Biochemist: Which surface of the target does this antibody cover?

Structural biologist: The target is an actinomycete protein containing the N-terminal domain of a PadR transcription regulator. The antibody Fv covers a patch of helices, with neighboring strands and loops, where aromatic side chains lie among acidic and basic ones. Every structure and binding verdict here comes from calculation rather than experiment.

Biochemist: The target sequence is: MSGPPVVTGPMLEVLAVLLEAFTAQEQPHGWAIVKATRRSGPTVYDALDRLEDAGWVTARWEDPLPGTVKARRRFYTLTPTARAEAMALVGEMRQARSVLGSNPLPGTA

The starting antibody is: VH: EVQLVQSGAEVKKPGASVKVSCKASGYNFTDLPLHWVRQAPGQGLEWIGYIDLDLGSTTYRRKFQGRVTMTADTSTSTVYMELSSLRSEDTAVYYCARLYIPDDPNDDYYWGQGTLVTVSS VL: DVQVTQSPSSLSASVGDRVTITCRSSQSLSRRGGINLLSWYLHKPGKAPQLLIYEGSNRASGVPDRFSGSGSGTDFTLTISSLQPEDFATYYCQQDWWEPYTFGQGTKVEIK

Co-folded model of the target and the binder:
């Protein structure tokens, strides 16, 4: 397992969601991450897949409902080995956005 | 057993609004988003949007932006879809539905019985 | 918006016939790991749509073995191996990957 060769903007946003979830002692499923980032499903799941390939993220299936064998949802977690690097990258992203000094301007009115 | 039970048929004039209800039972109401889909006479199925009950957010197809509002009442497990500024082409059967979400390998798709909305002068 | 186009728009068939319906998407519906975000529905007048196939090829609970789905990327097929009287209906594919989650225009399967 190695770190991701390129960390994209969507990957950074996913890492930010997972860090917040880790701090809150929560494990979000994929759809929750999609909604939290406000990106498209394909964009977020591509980022999750790349992070999983790199060993930065692990996933587990929710236990099946009684009487079924099908998993319900897939929950995602930062790996312990990736956590410090993820914190650094997300911190750098947030610092860069803070120095630019703004929320996106809505274009007046 | 999962059920989605919708309000009854409506007849409206152009320019009016309609509010269709969808009462859910048999599952944790806030777990998954609830979608709305319609079918005009002689036409195919058309996705309108969804409300994410966990986050309380909505997503609407662009053609309905500004005319559709989806809300929920968690105490009664009921979702509402309101469509304003009605036109004759809004005549359709409106369905609420629990549809697929990515990364959920279940076939837990459920549809309401449909609500006929007729818009006529 | 991702366009999803079904072919044919309608067909006439007899009980026992093999029926094939295709669905073509303007964008790939494939995720890594061979997962395809396309569903197939059966819809009869006066009834809610019924899910037949999810994720491109998985039969929904209670759906008979004569229904099968295949394909990947942008091209998908629903096959009914031996048409039964209850299968005369309109069939829809829906892509589940790109918002808005668009349906095909439908394929009406009529008795010959």
């Amino acid at each position: 397992m190695s770190g991701p060769p390129v960390v994209t903007g969507p990957m950074l946003e996913v890492l930010a969601v997972l860090l917040e979830a880790f701090t809150a002692q929560e494990q979000p499923h994929g759809w929750a991450i999609v909604k939290a980032t406000r990106r498209s499903g394909p964009t977020v799941y591509d980022a999750l897949d790349r992070l999983e390939d790199a060993g930065w993220v692990t996933a587990r299936w929710e236990d099946p409902l009684p009487g079924t064998v099908k998993a319900r949802r897939r929950f995602y977690t930062l790996t312990p080995t990736a956590r410090a690097e993820a914190m650094a990258l997300v911190g750098e992203m947030r610092q860069a956005r803070s120095v630019l000094g703004s929320n996106p301007l809505p274009g007046t009115a | 057993e999962v059920q989605l039970v919708q309000s009854g048929a409506e007849v409206k004039k152009p320019g009016a609004s309609v509010k269709v209800s969808c009462k859910a039972s048999g599952y944790n109401f806030t777990d998954l988003p609830l979608h709305w889909v319609r079918q005009a006479p002689g036409q195919g199925l058309e996705w309108i949007g969804y409300i994410d009950l966990d986050l309380g957010s909505t997503t609407y197809r662009r053609k309905f932006q500004g005319r559709v509002t989806m809300t929920a009442d968690t105490s009664t497990s009921t979702v509402y879809m309101e469509l304003s500024s009605l036109r004759s082409e809004d005549t359709a059967v409106y369905y609420c539905a629990r549809l697929y979400i990515p990364d959920d390998p279940n076939d837990d798709y459920y549809w309401g019985q449909g609500t006929l909305v007729t818009v006529s002068s | 918006d991702v366009q999803v186009t079904q072919s044919p728009s309608s067909l006439s068939a007899s009980v026992g016939d093999r029926v094939t319906i295709t669905c073509r998407s303007s964008q790939s519906l494939s995720r890594r790991g061979g997962i395809n975000l396309l569903s197939w529905y059966l819809h009869k007048p006066g009834k809610a749509p019924q899910l037949l196939i999810y994720e491109g090829s998985n039969r929904a609970s209670g759906v008979p073995d004569r229904f099968s789905g295949s394909g990947s990327g942008t091209d998908f097929t629903l096959t009914i191996s031996s048409l039964q009287p209850e299968d005369f209906a309109t069939y829809y594919c829906q892509q589940d990957w790109w918002e808005p989650y668009t349906f095909g225009q439908g394929t009406k399967v009529e008795i010959k």

How do they meet?

Structural biologist: HC and LC mark the antibody's heavy and light chains, numbered sequentially along each rather than by an antibody scheme. HC Pro33, Tyr50 and Ile101 gather around target Trp31. The third heavy-chain binding loop, CDR-H3, also reaches target Tyr45, Trp61 and Lys70, while the light chain covers the target's helix from Gly41 to Asp53.

Biochemist: What happens with aspartate in place of HC Leu32?

Structural biologist: Computed binding goes down. This CDR-H1 leucine only grazes target Arg72, and the aspartate finds no lasting partner. The antibody shifts: HC Pro105 gains contact with target Arg73, but HC Tyr50 loses its hydrogen bond and packing with target Lys35, and HC Asp103 leaves target Arg74. The leucine may support the loop's shape in a way a charged residue cannot. It stays.

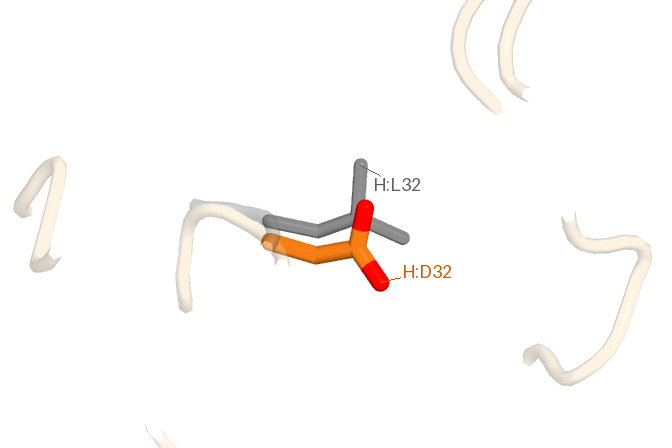
Aspartate (orange) in place of HC Leu32 (gray), with the old binder laid onto the new pose; target residues, blue in close-ups, are too distant to appear here. Throughout, dashed lines are the polar contacts of just the one model drawn; only those that persist from model to model count as bonds in the text.

Biochemist: How about leucine in place of HC Asp103, together with asparagine in place of LC Arg31?

Structural biologist: That mutant is predicted to bind far worse than the starting design. HC Asp103, in CDR-H3, lies against target Tyr45, Arg74 and Tyr76 and hydrogen-bonds to the last of these. LC Arg31, in CDR-L1, rests on target Tyr45 and forms a salt bridge with target Asp49. The mutant cannot be placed reliably on the target. Losing those polar interactions is a plausible cause, but the two mutations' effects cannot be separated.

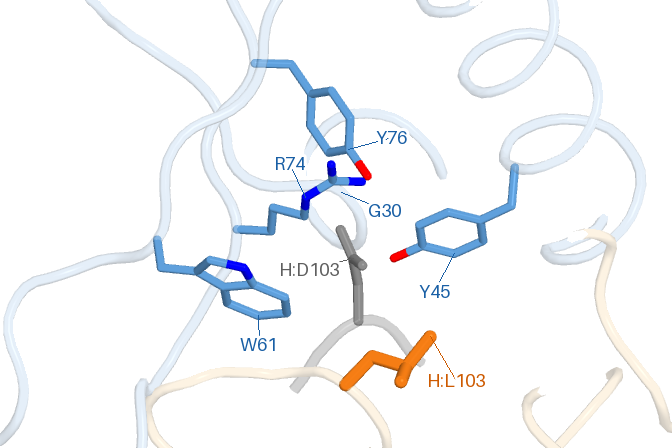
Leucine in place of HC Asp103, laid onto the earlier pose, with target Gly30, Tyr45, Trp61, Arg74 and Tyr76.

Biochemist: And phenylalanine in place of HC Pro33, with glycine in place of HC Asp103?

Structural biologist: The calculation strongly disfavors the pair. The proline, in CDR-H1, touches target Trp31, but what phenylalanine does there is unknown because no trustworthy arrangement emerges. Glycine removes the side chain that bonds to target Tyr76 and may also loosen CDR-H3. Either mutation could be responsible, and neither is kept.

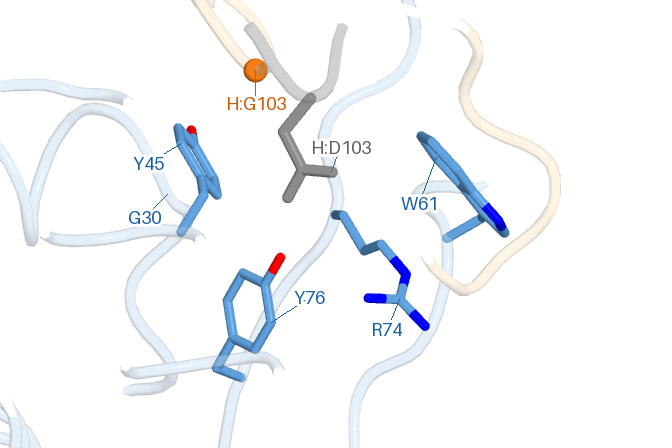
Glycine in place of HC Asp103, with target Gly30, Tyr45, Trp61, Arg74 and Tyr76.

Biochemist: What does tyrosine in place of LC Arg31 do?

Structural biologist: It is expected to make a much weaker binder, so the arginine stays. Tyrosine removes a positive charge close to target Arg74, which might seem helpful, but it also gives up the salt bridge to target Asp49. The mutant's position is uncertain, so I can only infer that pairing with the acid matters more than relieving the repulsion.

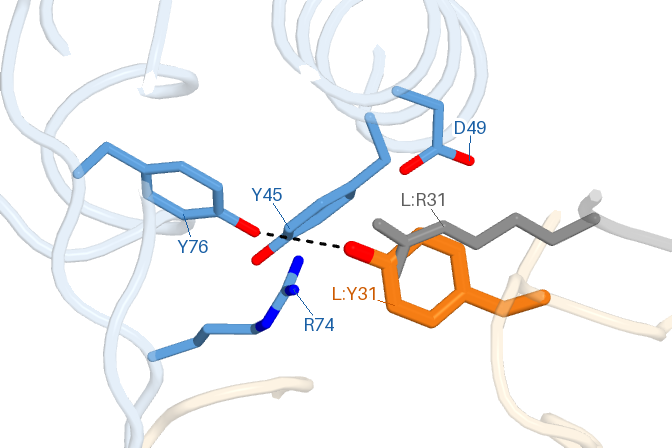
Tyrosine in place of LC Arg31, with target Tyr45, Asp49, Arg74 and Tyr76.

Biochemist: What about lysine in place of HC Asp103 and arginine in place of HC Asn106?

Structural biologist: Computed binding drops steeply, and both are discarded. The original aspartate hydrogen-bonds to target Tyr76, and the asparagine to the backbone of target Ala71. There is no dependable model of the new contacts. Both mutations make CDR-H3 more positive near target Lys70 and Arg72 through Arg74, so repulsion is a reasonable guess.

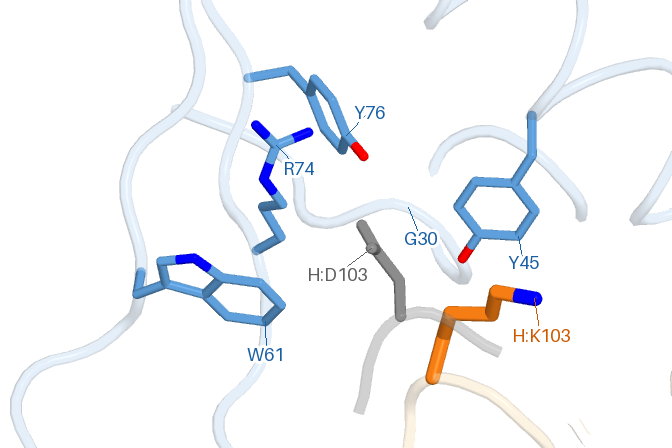
Lysine in place of HC Asp103, with target Gly30, Tyr45, Trp61, Arg74 and Tyr76.

Biochemist: How does threonine in place of LC Asp96 fare?

Structural biologist: It is computed to be unfavorable. This CDR-L3 aspartate has no persistent contact with the target, and the mutant's placement is unresolved, so contacts do not explain the result. The starting antibody is still the best design so far.

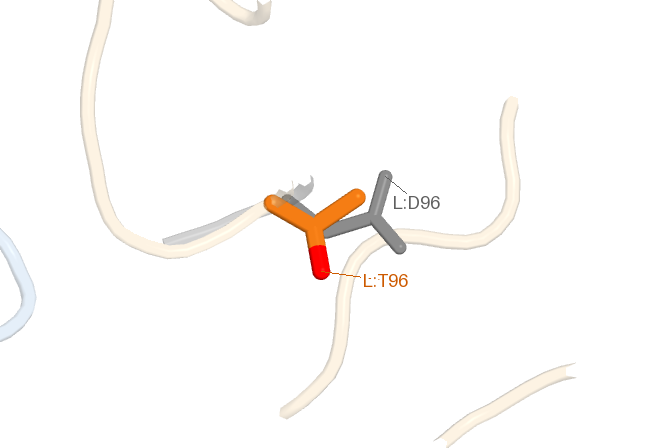
Threonine in place of LC Asp96, laid onto the earlier pose, with no target residue near enough to draw.

Biochemist: And aspartate in place of HC Pro102?

Structural biologist: This mutant is predicted to bind worse. The CDR-H3 proline sits against target Tyr45 and hydrogen-bonds to it through the backbone, whereas aspartate only brushes target Trp31 and Tyr45. HC Leu32 and Asp104 gain contact with target Ala71, and HC Asp104 bonds to the backbone of target Arg72, but HC Asn106 loses its bond to target Ala71. A small charged group probably suits these aromatic neighbors poorly. The mutation is dropped.

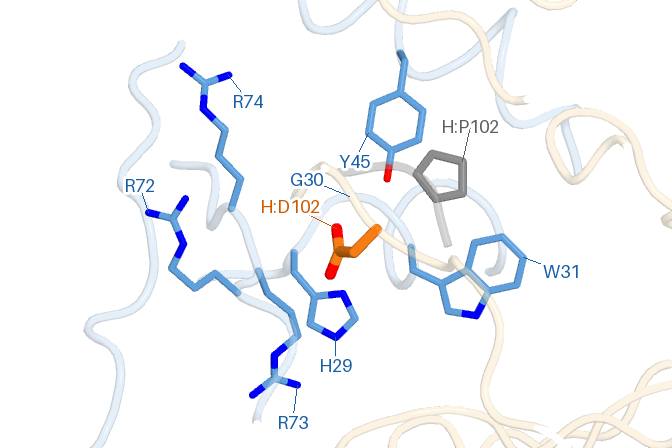
Aspartate in place of HC Pro102, with target residues including Trp31, Tyr45 and Arg72.

Biochemist: What comes of tyrosine in place of HC Pro33?

Structural biologist: Computed binding goes up. Where proline simply touches target Trp31, tyrosine both packs against it and hydrogen-bonds to it, and reaches target Lys35 too. The antibody shifts, so HC Tyr50 gives up its contacts with those residues, while HC Asp52 and Asp54 in CDR-H2 form salt bridges with target Lys35. The gain may owe as much to those charge pairs as to the ring itself. This becomes the best design so far.

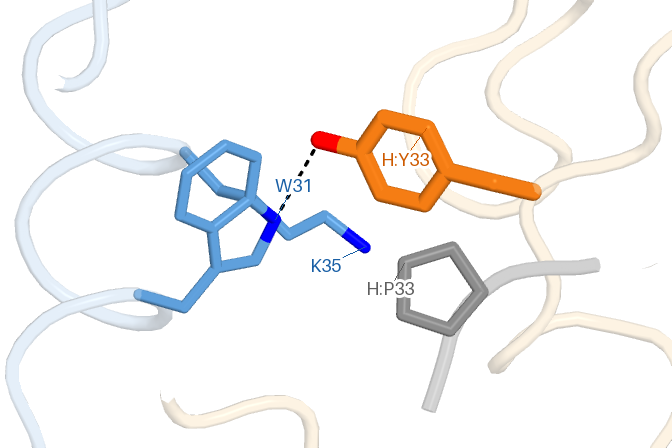
Tyrosine in place of HC Pro33, with target Trp31 and Lys35.

Biochemist: On that background, what about leucine in place of HC Pro102 and aspartate in place of LC Trp98?

Structural biologist: The pair is favored by the calculation, and both carry forward. In the shifted complex the proline lies against target Trp31; leucine lies against target Tyr45 instead. In CDR-L3, aspartate touches target Pro42 as the tryptophan does. LC Arg31 gains salt bridges to target Asp46 and Asp49, although LC Trp97 loses contact with target Gly41 and Tyr45. Hydrophobic packing and better charge pairing could explain the result, but this mutant alone cannot apportion the credit.

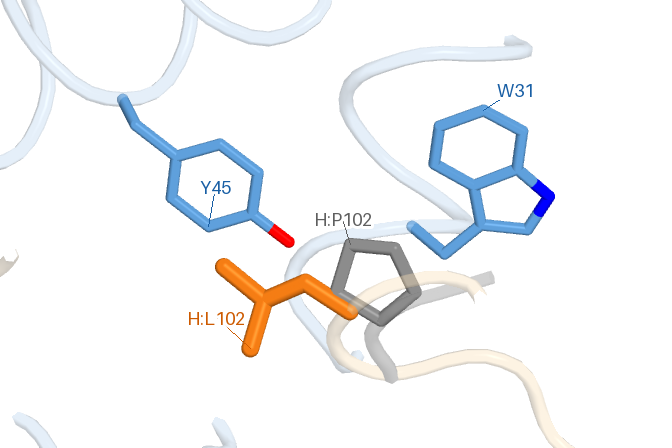
Leucine in place of HC Pro102, with target Trp31 and Tyr45.

Biochemist: How about alanine in place of HC Asp103, with valine in place of LC Arg31?

Structural biologist: That is expected to be a far weaker binder. In the best design so far, HC Asp103 nestles among target Gly30, Trp31 and Arg73. It hydrogen-bonds to target Tyr45 and the backbone of target Arg74, and its own backbone bonds to target His29. LC Arg31 rests on target Tyr45 while pairing with target Asp46 and Asp49. Small nonpolar side chains cannot supply those side-chain bonds, which may be why no credible complex emerges. Neither mutation is retained.

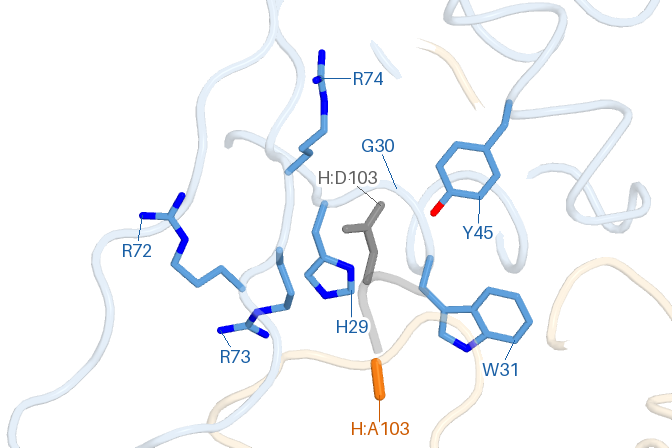
Alanine in place of HC Asp103, laid onto the earlier pose, with target His29 through Trp31, Tyr45 and Arg72 through Arg74.

Biochemist: And glycine in place of HC Asp104?

Structural biologist: The mutant is predicted to bind better and becomes the best design so far. Aspartate and glycine alike make only glancing contact with target Trp31 and Arg73. Elsewhere, HC Tyr33 loses its hydrogen bond to target Trp31, and HC Pro105 parts from target His29, so the contacts do not account for the gain. Perhaps glycine lets CDR-H3 turn with less strain.

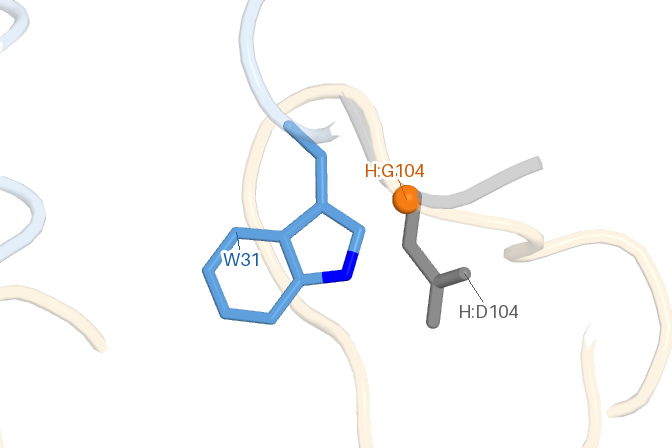
Glycine in place of HC Asp104, with target Trp31.

Biochemist: What does isoleucine in place of HC Leu55 do?

Structural biologist: Computed binding is essentially unchanged. Either CDR-H2 side chain leans on target Lys35. Isoleucine also reaches target Arg38, while the framework residue LC Tyr54 loses a hydrogen bond to the backbone of target Lys70. The changes may offset each other, or the site may accept either similarly sized hydrophobic residue. Leucine stays.

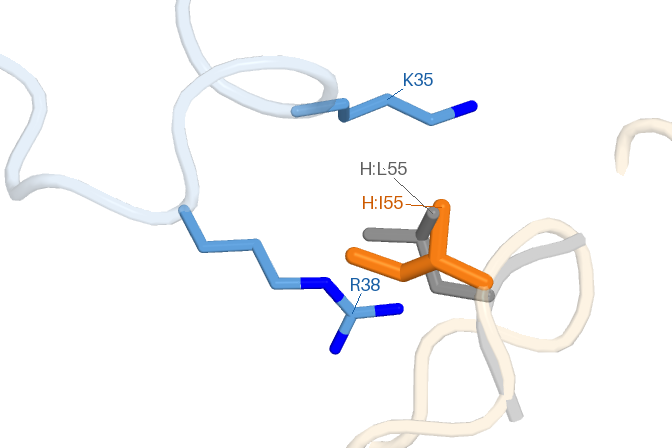
Isoleucine in place of HC Leu55, with target Lys35 and Arg38.

Biochemist: What about proline in place of HC Leu102, restoring the original residue?

Structural biologist: The reversal is computed to be unfavorable, so leucine remains. Its packing against target Tyr45 gives way to marginal contact with target Trp31 and Tyr45. LC Arg32 picks up contact with target Arg74, but HC Asp103 leaves target Arg73, and LC Arg31 loses its salt bridges to target Asp46 and Asp49. This isolates a benefit of leucine in the current design and suggests that it helps align the light chain with the acidic helix.

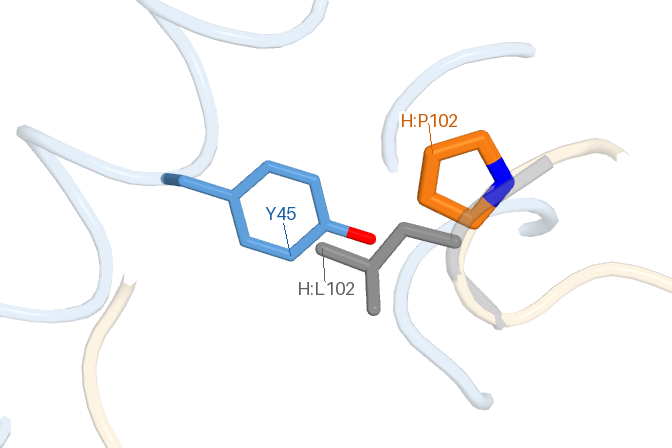
Proline in place of HC Leu102, with target Tyr45.

Biochemist: And phenylalanine in place of LC Arg31?

Structural biologist: Computed binding falls sharply, and the arginine is kept. Phenylalanine could in principle replace its packing against target Tyr45, but not its salt bridges to target Asp46 and Asp49. The mutant has no reliable bound arrangement. As with tyrosine here, the likely lesson is that a ring cannot stand in for the charge.

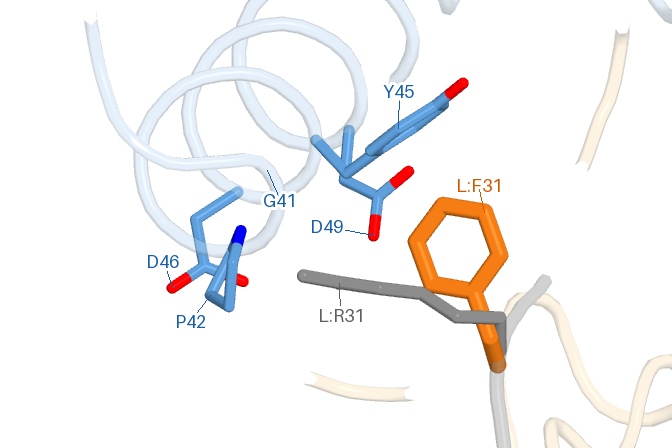
Phenylalanine in place of LC Arg31, laid onto the earlier pose, with target Gly41, Pro42, Tyr45, Asp46 and Asp49.

Biochemist: Which design comes out best overall?

Structural biologist: The one with tyrosine in place of HC Pro33, leucine in place of HC Pro102, glycine in place of HC Asp104 and aspartate in place of LC Trp98. It is predicted to bind far better than the start, with a confidently modelled interface.

Its sequence is: VH: EVQLVQSGAEVKKPGASVKVSCKASGYNFTDLYLHWVRQAPGQGLEWIGYIDLDLGSTTYRRKFQGRVTMTADTSTSTVYMELSSLRSEDTAVYYCARLYILDGPNDDYYWGQGTLVTVSS VL: DVQVTQSPSSLSASVGDRVTITCRSSQSLSRRGGINLLSWYLHKPGKAPQLLIYEGSNRASGVPDRFSGSGSGTDFTLTISSLQPEDFATYYCQQDWDEPYTFGQGTKVEIK

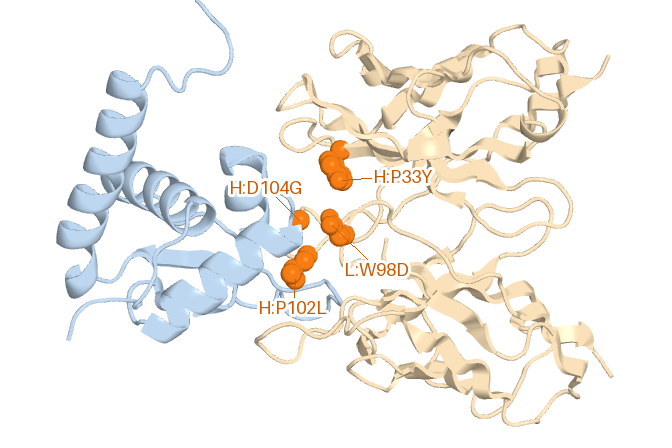
The whole final complex, with the target pale blue, the antibody pale orange and the side chains that differ from the start as orange spheres.

Biochemist: So what does this target want from a binder?

Structural biologist: The predictions favor hydrophobic cover for its aromatic residues: HC Tyr33 and Ile101 on target Trp31, HC Leu102 on target Tyr45, and LC Ile35 on target Trp61. Around these they favor complementary charges. LC Arg31 and Arg32 face the target's acidic helix at Asp46, Asp49, Glu52 and Asp53, HC Asp52 and Asp54 pair with target Lys35, and HC Asp107 pairs with target Lys70.

Within CDR-H3, glycine is favored over aspartate at HC 104. HC Asp103 looks worth preserving for its hydrogen bonds, although it is only ever changed alongside another residue. HC 55 accepts leucine or isoleucine, and the separate value of LC Asp98 is unknown.

The calculations argue against uncharged replacements for LC Arg31, aspartate or proline at HC 102, and probably extra positive charge facing the target's basic loop. They also disfavor aspartate at HC 32 and threonine at LC 96, so a position with little target contact is not necessarily free to change.